Scientist: The target is bacterial large ribosomal subunit protein uL24.

Target sequence: MALTKFKKGDTVQVITGKDKGKTGKVLEVAKNDFSIMVEGLGLVIKHRRPRKSNEKGQKLTRPTFFAQSKVMLVCSNCGKLSRVSIVTAENGEKSRVCKKCNRTV

Starting binder: MSMDEILVRLDREANRHDALNARFRAAGPEQYKERRRLLRLLRRSNMKMDRLMDMLEEAMDAEENQ

Structure prediction before any mutation:
């Protein structure tokens, strides 16, 4: 469907919020609510319920979805923080272009 | 608008977006009207933040060129 500014595998840096200044790799993109999940960021503590009466519960940390506009792309080509442009070729193909170096990312 | 002003507005809008998203994810599947309303608000919030982020990038570029 629509091309998004972020995709799985992108490296991003948080610009605002509790994780400001931190970087991580995008794990998931939730296009419909404009949110992303980034490795190591937005962590929430979960308690796994024991399956047997003699097992102990486990404490787990997992990332949560947060607003995609809290991050900027760390460009793989130039290494600068950048917003991307969506460029449509004459044949209808869309690509992401780093606004700083003008290379496809 | 200054980079500081952009960052203040971005932080405020990002907090609003997160609160809307929490409400959206907490709404039950039968609450389809509330979920649709929240999605509209999330879309509008995302548009505001995208504009602010573009302005921030332009301000960052302007300072670099001084």

Colleague: All structures and binding changes here are computed predictions, unconfirmed by measurement.

Scientist: What does R43K do in the binder's second helix?

Colleague: Predicted binding is essentially unchanged, so the start remains the reference. Lys43 rests against target Phe34 as Arg43 does, suggesting that either long side chain can cover the ring.

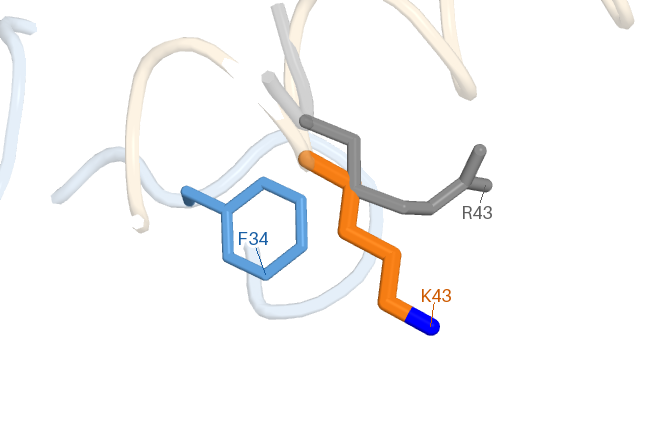
R43K beside target Phe34, with the old side chain gray, the new one orange and target residues blue. The close-ups each come from a single predicted structure, whose polar contacts are dashed; the text goes by what most predictions agree on, which may be fewer bonds.

Scientist: And L10F with H17Y, in the first helix?

Colleague: That design ranks lower. In the reference, Leu10 grazes target Ile15 and Thr16, while His17 lies against target Phe34 and Ala67. Both replacements are bulkier, but the variant cannot be placed reliably, leaving the cause unclear.

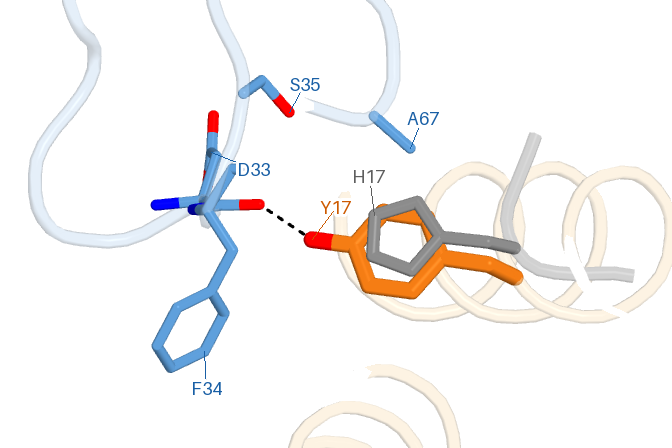
H17Y with target Asp33, Phe34, Ser35 and Ala67.

Scientist: How about E57L and E64H, late in the second helix?

Colleague: The pair is predicted to be harmless, and the reference stays. Leu57 still touches target Met72, Arg83 and Lys100, but loses glutamate's hydrogen bonds to Ser82 and the Arg83 backbone. His64 gives up a salt bridge to target Lys80. Added packing nearby may compensate.

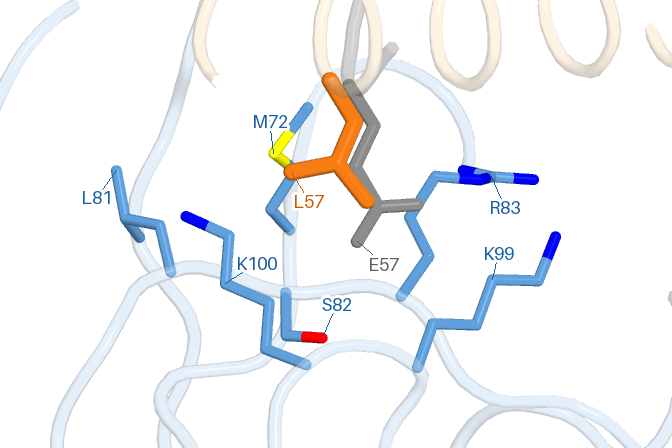
E57L among target Met72, Ser82, Arg83, Lys99 and Lys100.

Scientist: What happens with R43L and L56P?

Colleague: Predicted affinity falls sharply. Originally Arg43 covers target Phe34 and Leu56 skims target Ile15; the new contacts are uncertain. Proline lacks a backbone amide hydrogen and may disrupt the second helix, though its effect is not isolated.

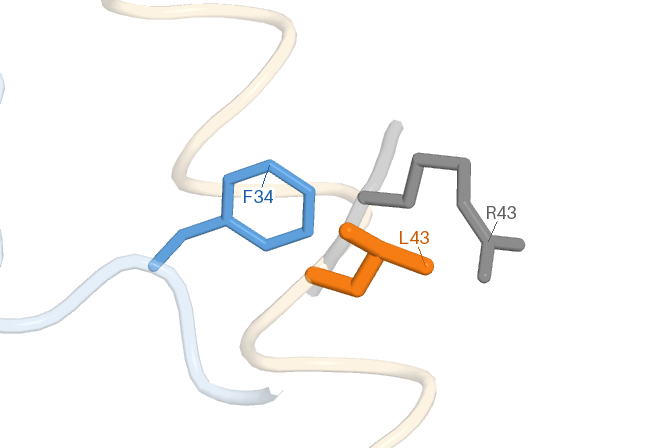
R43L next to target Phe34.

Scientist: What about M49N and D50E, midway along that helix?

Colleague: This design ranks far higher and becomes the reference. Asn49 keeps methionine's contact with target Ser69 and adds a hydrogen bond. Glu50 retains aspartate's salt bridge to target Arg83, adding another to Lys5 and a backbone hydrogen bond to Arg83. The longer acid plausibly reaches both positive groups better, but neither mutation can take sole credit. Binder Asn15 also gains a hydrogen bond to target Lys70.

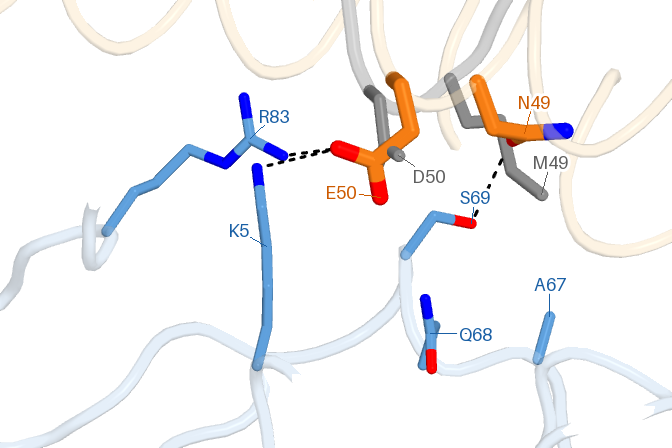
M49N and D50E with target Lys5, Ser69 and Arg83.

Scientist: From there, what do E50D and E57M do?

Colleague: The ranking hardly moves, so neither is kept. Asp50 bridges to target Arg83 but loses Lys5. Met57 trades glutamate's polar bonds for broader packing that includes target Met72, Ser82 and Lys100. A loss and a gain may cancel, or both effects may be small.

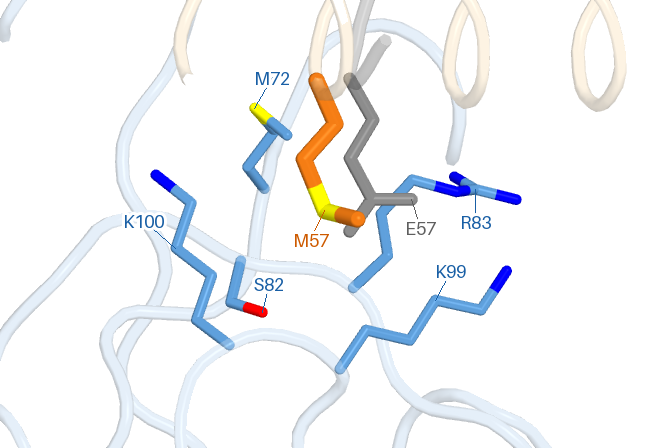
E57M amid target Met72, Ser82, Arg83, Lys99 and Lys100.

Scientist: And L7Y with M53N?

Colleague: Predicted binding is reduced. Tyr7, in the first helix, leans on target Lys20, which leucine only brushes. Met53, in the second, nestles among target Ile15, Ser69, Met72 and Arg83. Asn53 hydrogen-bonds to Arg83 and the Ser69 backbone but leaves Ile15 and Met72, so lost hydrophobic contact may contribute.

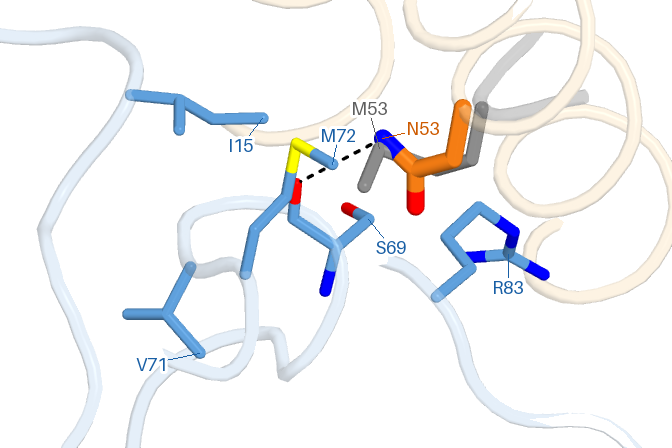
M53N with target Ile15, Ser69, Met72 and Arg83.

Scientist: How do M53S and E57K fare?

Colleague: They underperform in silico. Of methionine's partners, the small Ser53 keeps only target Arg83. Lys57 forfeits glutamate's salt bridge to target Lys99 and puts a positive charge near Lys100. Poorer filling and repulsion could both matter.

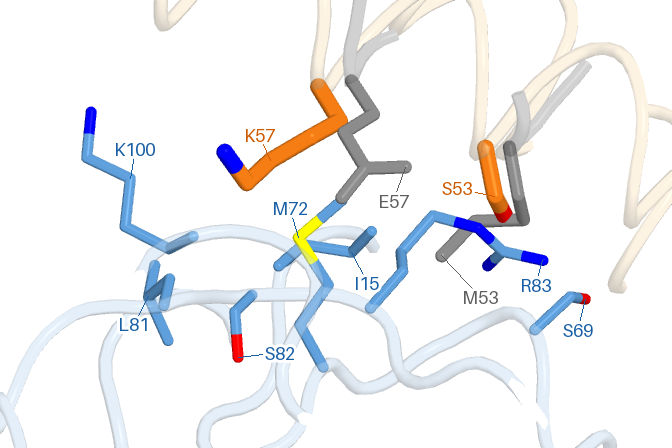
M53S and E57K near target Ile15, Met72, Arg83 and Lys100.

Scientist: Suppose N15H accompanies E50D?

Colleague: Predicted affinity falls. His15, in the first helix, loses asparagine's hydrogen bond to target Lys70, and Asp50 again misses target Lys5. Binder Asn49 also loses its hydrogen bond to target Ser69. This fits a preference for glutamate at 50 without proving it.

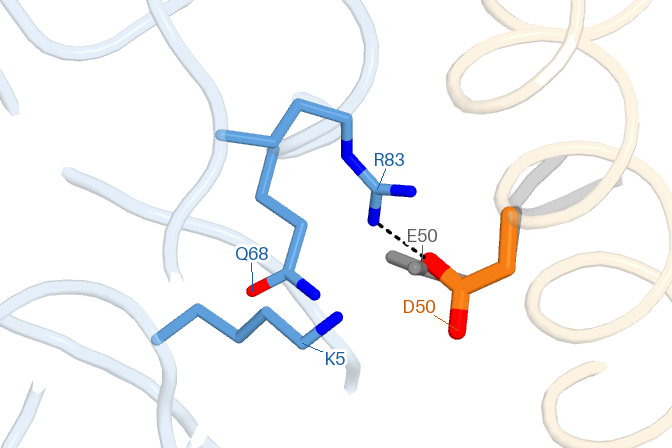
E50D beside target Lys5, Gln68 and Arg83.

Scientist: What does M53Y do alone?

Colleague: It is predicted to be harmful. Tyr53 keeps methionine's partners and adds hydrogen bonds to the target backbone at Ser69 and Val71. However, binder Glu57 loses its bond to the target Arg83 backbone, and binder Asn15 its bond to target Lys70. The rigid ring may shift the surrounding fit.

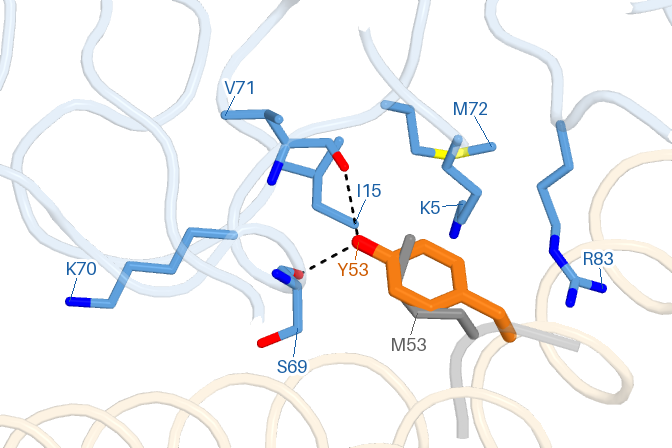
M53Y among target Ile15, Ser69, Val71, Met72 and Arg83.

Scientist: And L10F with L56F, one on each helix?

Colleague: That design ranks far lower. The leucines' faint contacts become closer ones, Phe10 with target Ile15 and Ser69, and Phe56 with target Ile15 and Met72. Binder Glu57 loses its bond to the target Arg83 backbone, and binder Asn21 leaves target Asp33. The rings may prop the helices out of position, though the contacts hardly explain so large a drop.

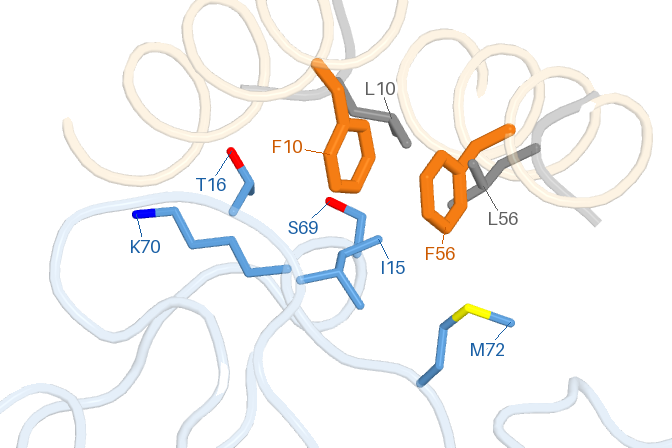
L10F and L56F with target Ile15, Ser69 and Met72.

Scientist: What about A14I and N21A in the first helix?

Colleague: They outperform the reference in silico, and both carry forward. Ile14 meets target Lys70 and Ala21 meets target Asp33, like their predecessors. Isoleucine may cover lysine's hydrocarbon stem better, but the mutations are not separated and other contacts shift. Binder Asn46 and Glu50 gain hydrogen bonds to target Gln68 and Ser69, respectively, while binder Asn15 and Asp18 lose polar bonds to Lys70, and Asn49 to Ser69.

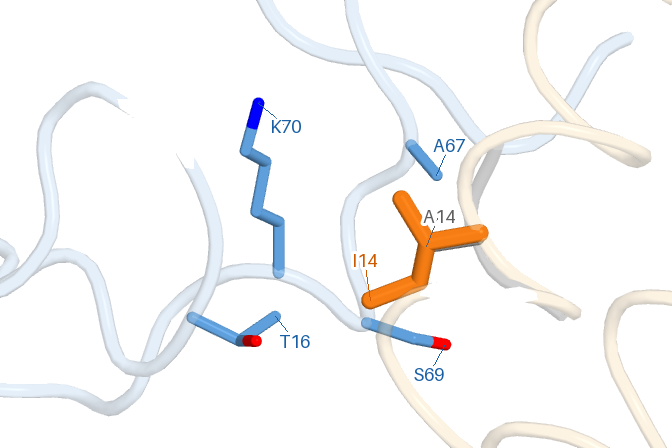
A14I near target Thr16, Ala67, Ser69 and Lys70.

Scientist: How does M53H compare with that reference?

Colleague: It ranks lower. His53 keeps methionine's contacts with target Ser69, Met72 and Arg83 and hydrogen-bonds to the Ser69 backbone. Yet binder Asn46 and Glu50 lose their hydrogen bonds to the target. As with tyrosine, a polar ring seems to fit less well than flexible methionine.

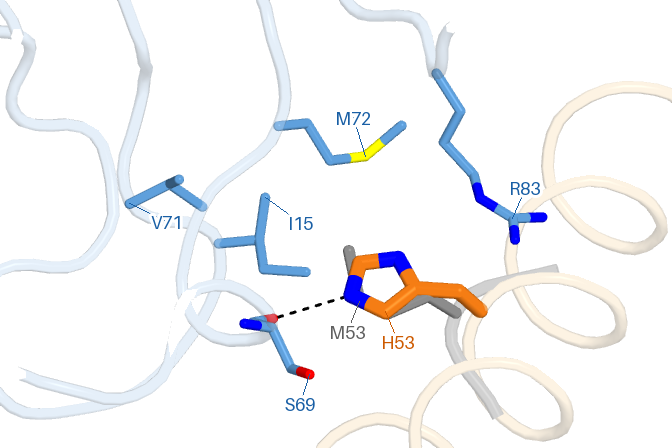
M53H surrounded by target Ile15, Ser69, Met72 and Arg83.

Scientist: What comes of L7Y with N49H?

Colleague: Predicted binding is greatly reduced. Tyr7, like leucine, only skims target Ile15, Thr16 and Lys20. His49 adds a hydrogen bond to target Ser69, which asparagine merely touches here, while binder Asn46 and Glu50 lose their hydrogen bonds. Histidine might displace Glu50 from Ser69, but L7Y appears in another lower-ranked design and could share responsibility.

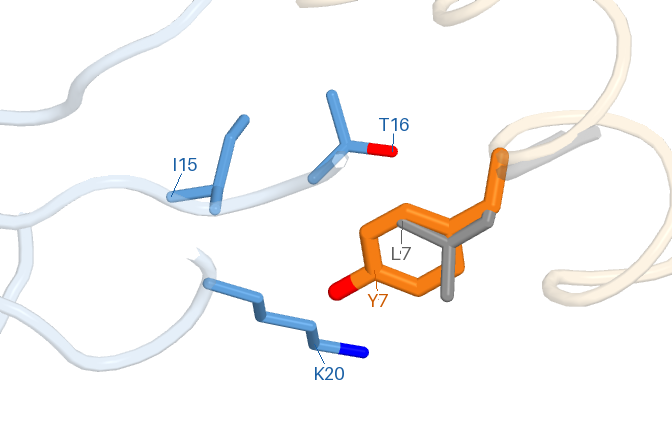
L7Y alongside target Ile15, Thr16 and Lys20.

Scientist: And E57Q by itself?

Colleague: Predicted affinity rises, making this the reference. Gln57 preserves glutamate's contact with target Arg83 and the hydrogen bond to its backbone, while losing the salt bridge to Lys99. Binder Met53 regains target Ile15, and binder Glu64 pairs with target Lys100. A neutral amide may be cheaper to shield from water than a charge.

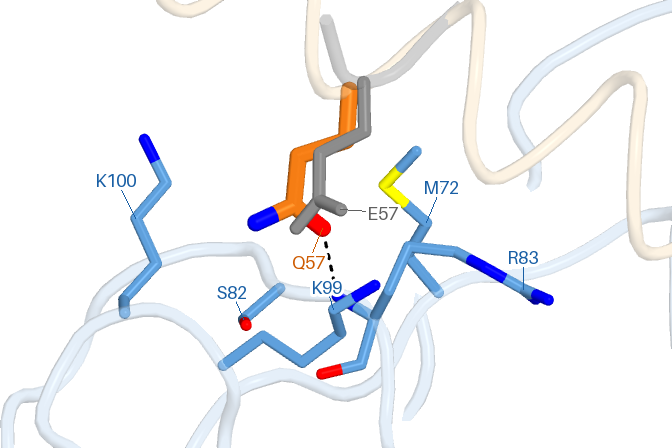
E57Q with target Met72, Arg83, Lys99 and Lys100.

Scientist: What do N49K and E50H do together?

Colleague: They underperform heavily in silico. In the reference, Asn49 just brushes target Ser69, whereas Glu50 bonds to target Lys5, Ser69 and Arg83. The variant has no dependable modelled arrangement, but removing an acid and adding a base plausibly suits this positive patch poorly.

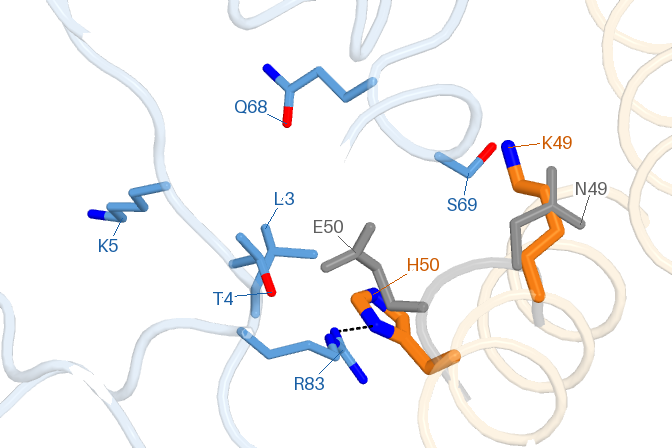
N49K and E50H near target Lys5, Gln68, Ser69 and Arg83.

Scientist: Which design is best overall?

Colleague: The one carrying A14I, N21A, M49N, D50E and E57Q. It ranks far higher than the start, and its interface is predicted with confidence.

Final binder: MSMDEILVRLDREINRHDALAARFRAAGPEQYKERRRLLRLLRRSNMKNERLMDMLQEAMDAEENQ

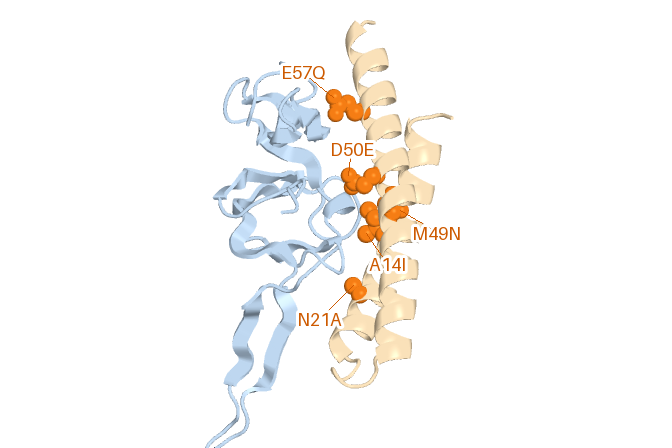
The final complex, with the target pale blue, the binder pale orange and side chains that differ from the start as orange spheres.

Scientist: So what does this target want from a binder?

Colleague: The predictions favor second-helix acids facing the target's positive residues: Glu50 toward Lys5 and Arg83, Asp54 toward Arg83 and Lys99, and Asp61 and Glu64 toward Lys100. Glu50 is favored together with asparagine at 49. Single mutations support flexible, hydrophobic methionine at 53, against target Ile15 and Met72, and neutral glutamine at 57, bonding to the target Arg83 backbone.

On the first helix, Ile14 and Ala21 are favored as a pair. The modelled interface also sets binder His17, Asn46 and either arginine or lysine at 43 around target Phe34, and binder Arg25 against target Asp33.

The predictions disfavor polar rings at 53. With less certainty, since these come from paired mutations, they also disfavor small polar residues there, aromatics at 7, 10 and 56, proline within the second helix, histidine at 49 or 50, and lysine at 49 or 57. Extra packing or a new hydrogen bond is no guarantee of better predicted binding, because contacts elsewhere can be lost in exchange.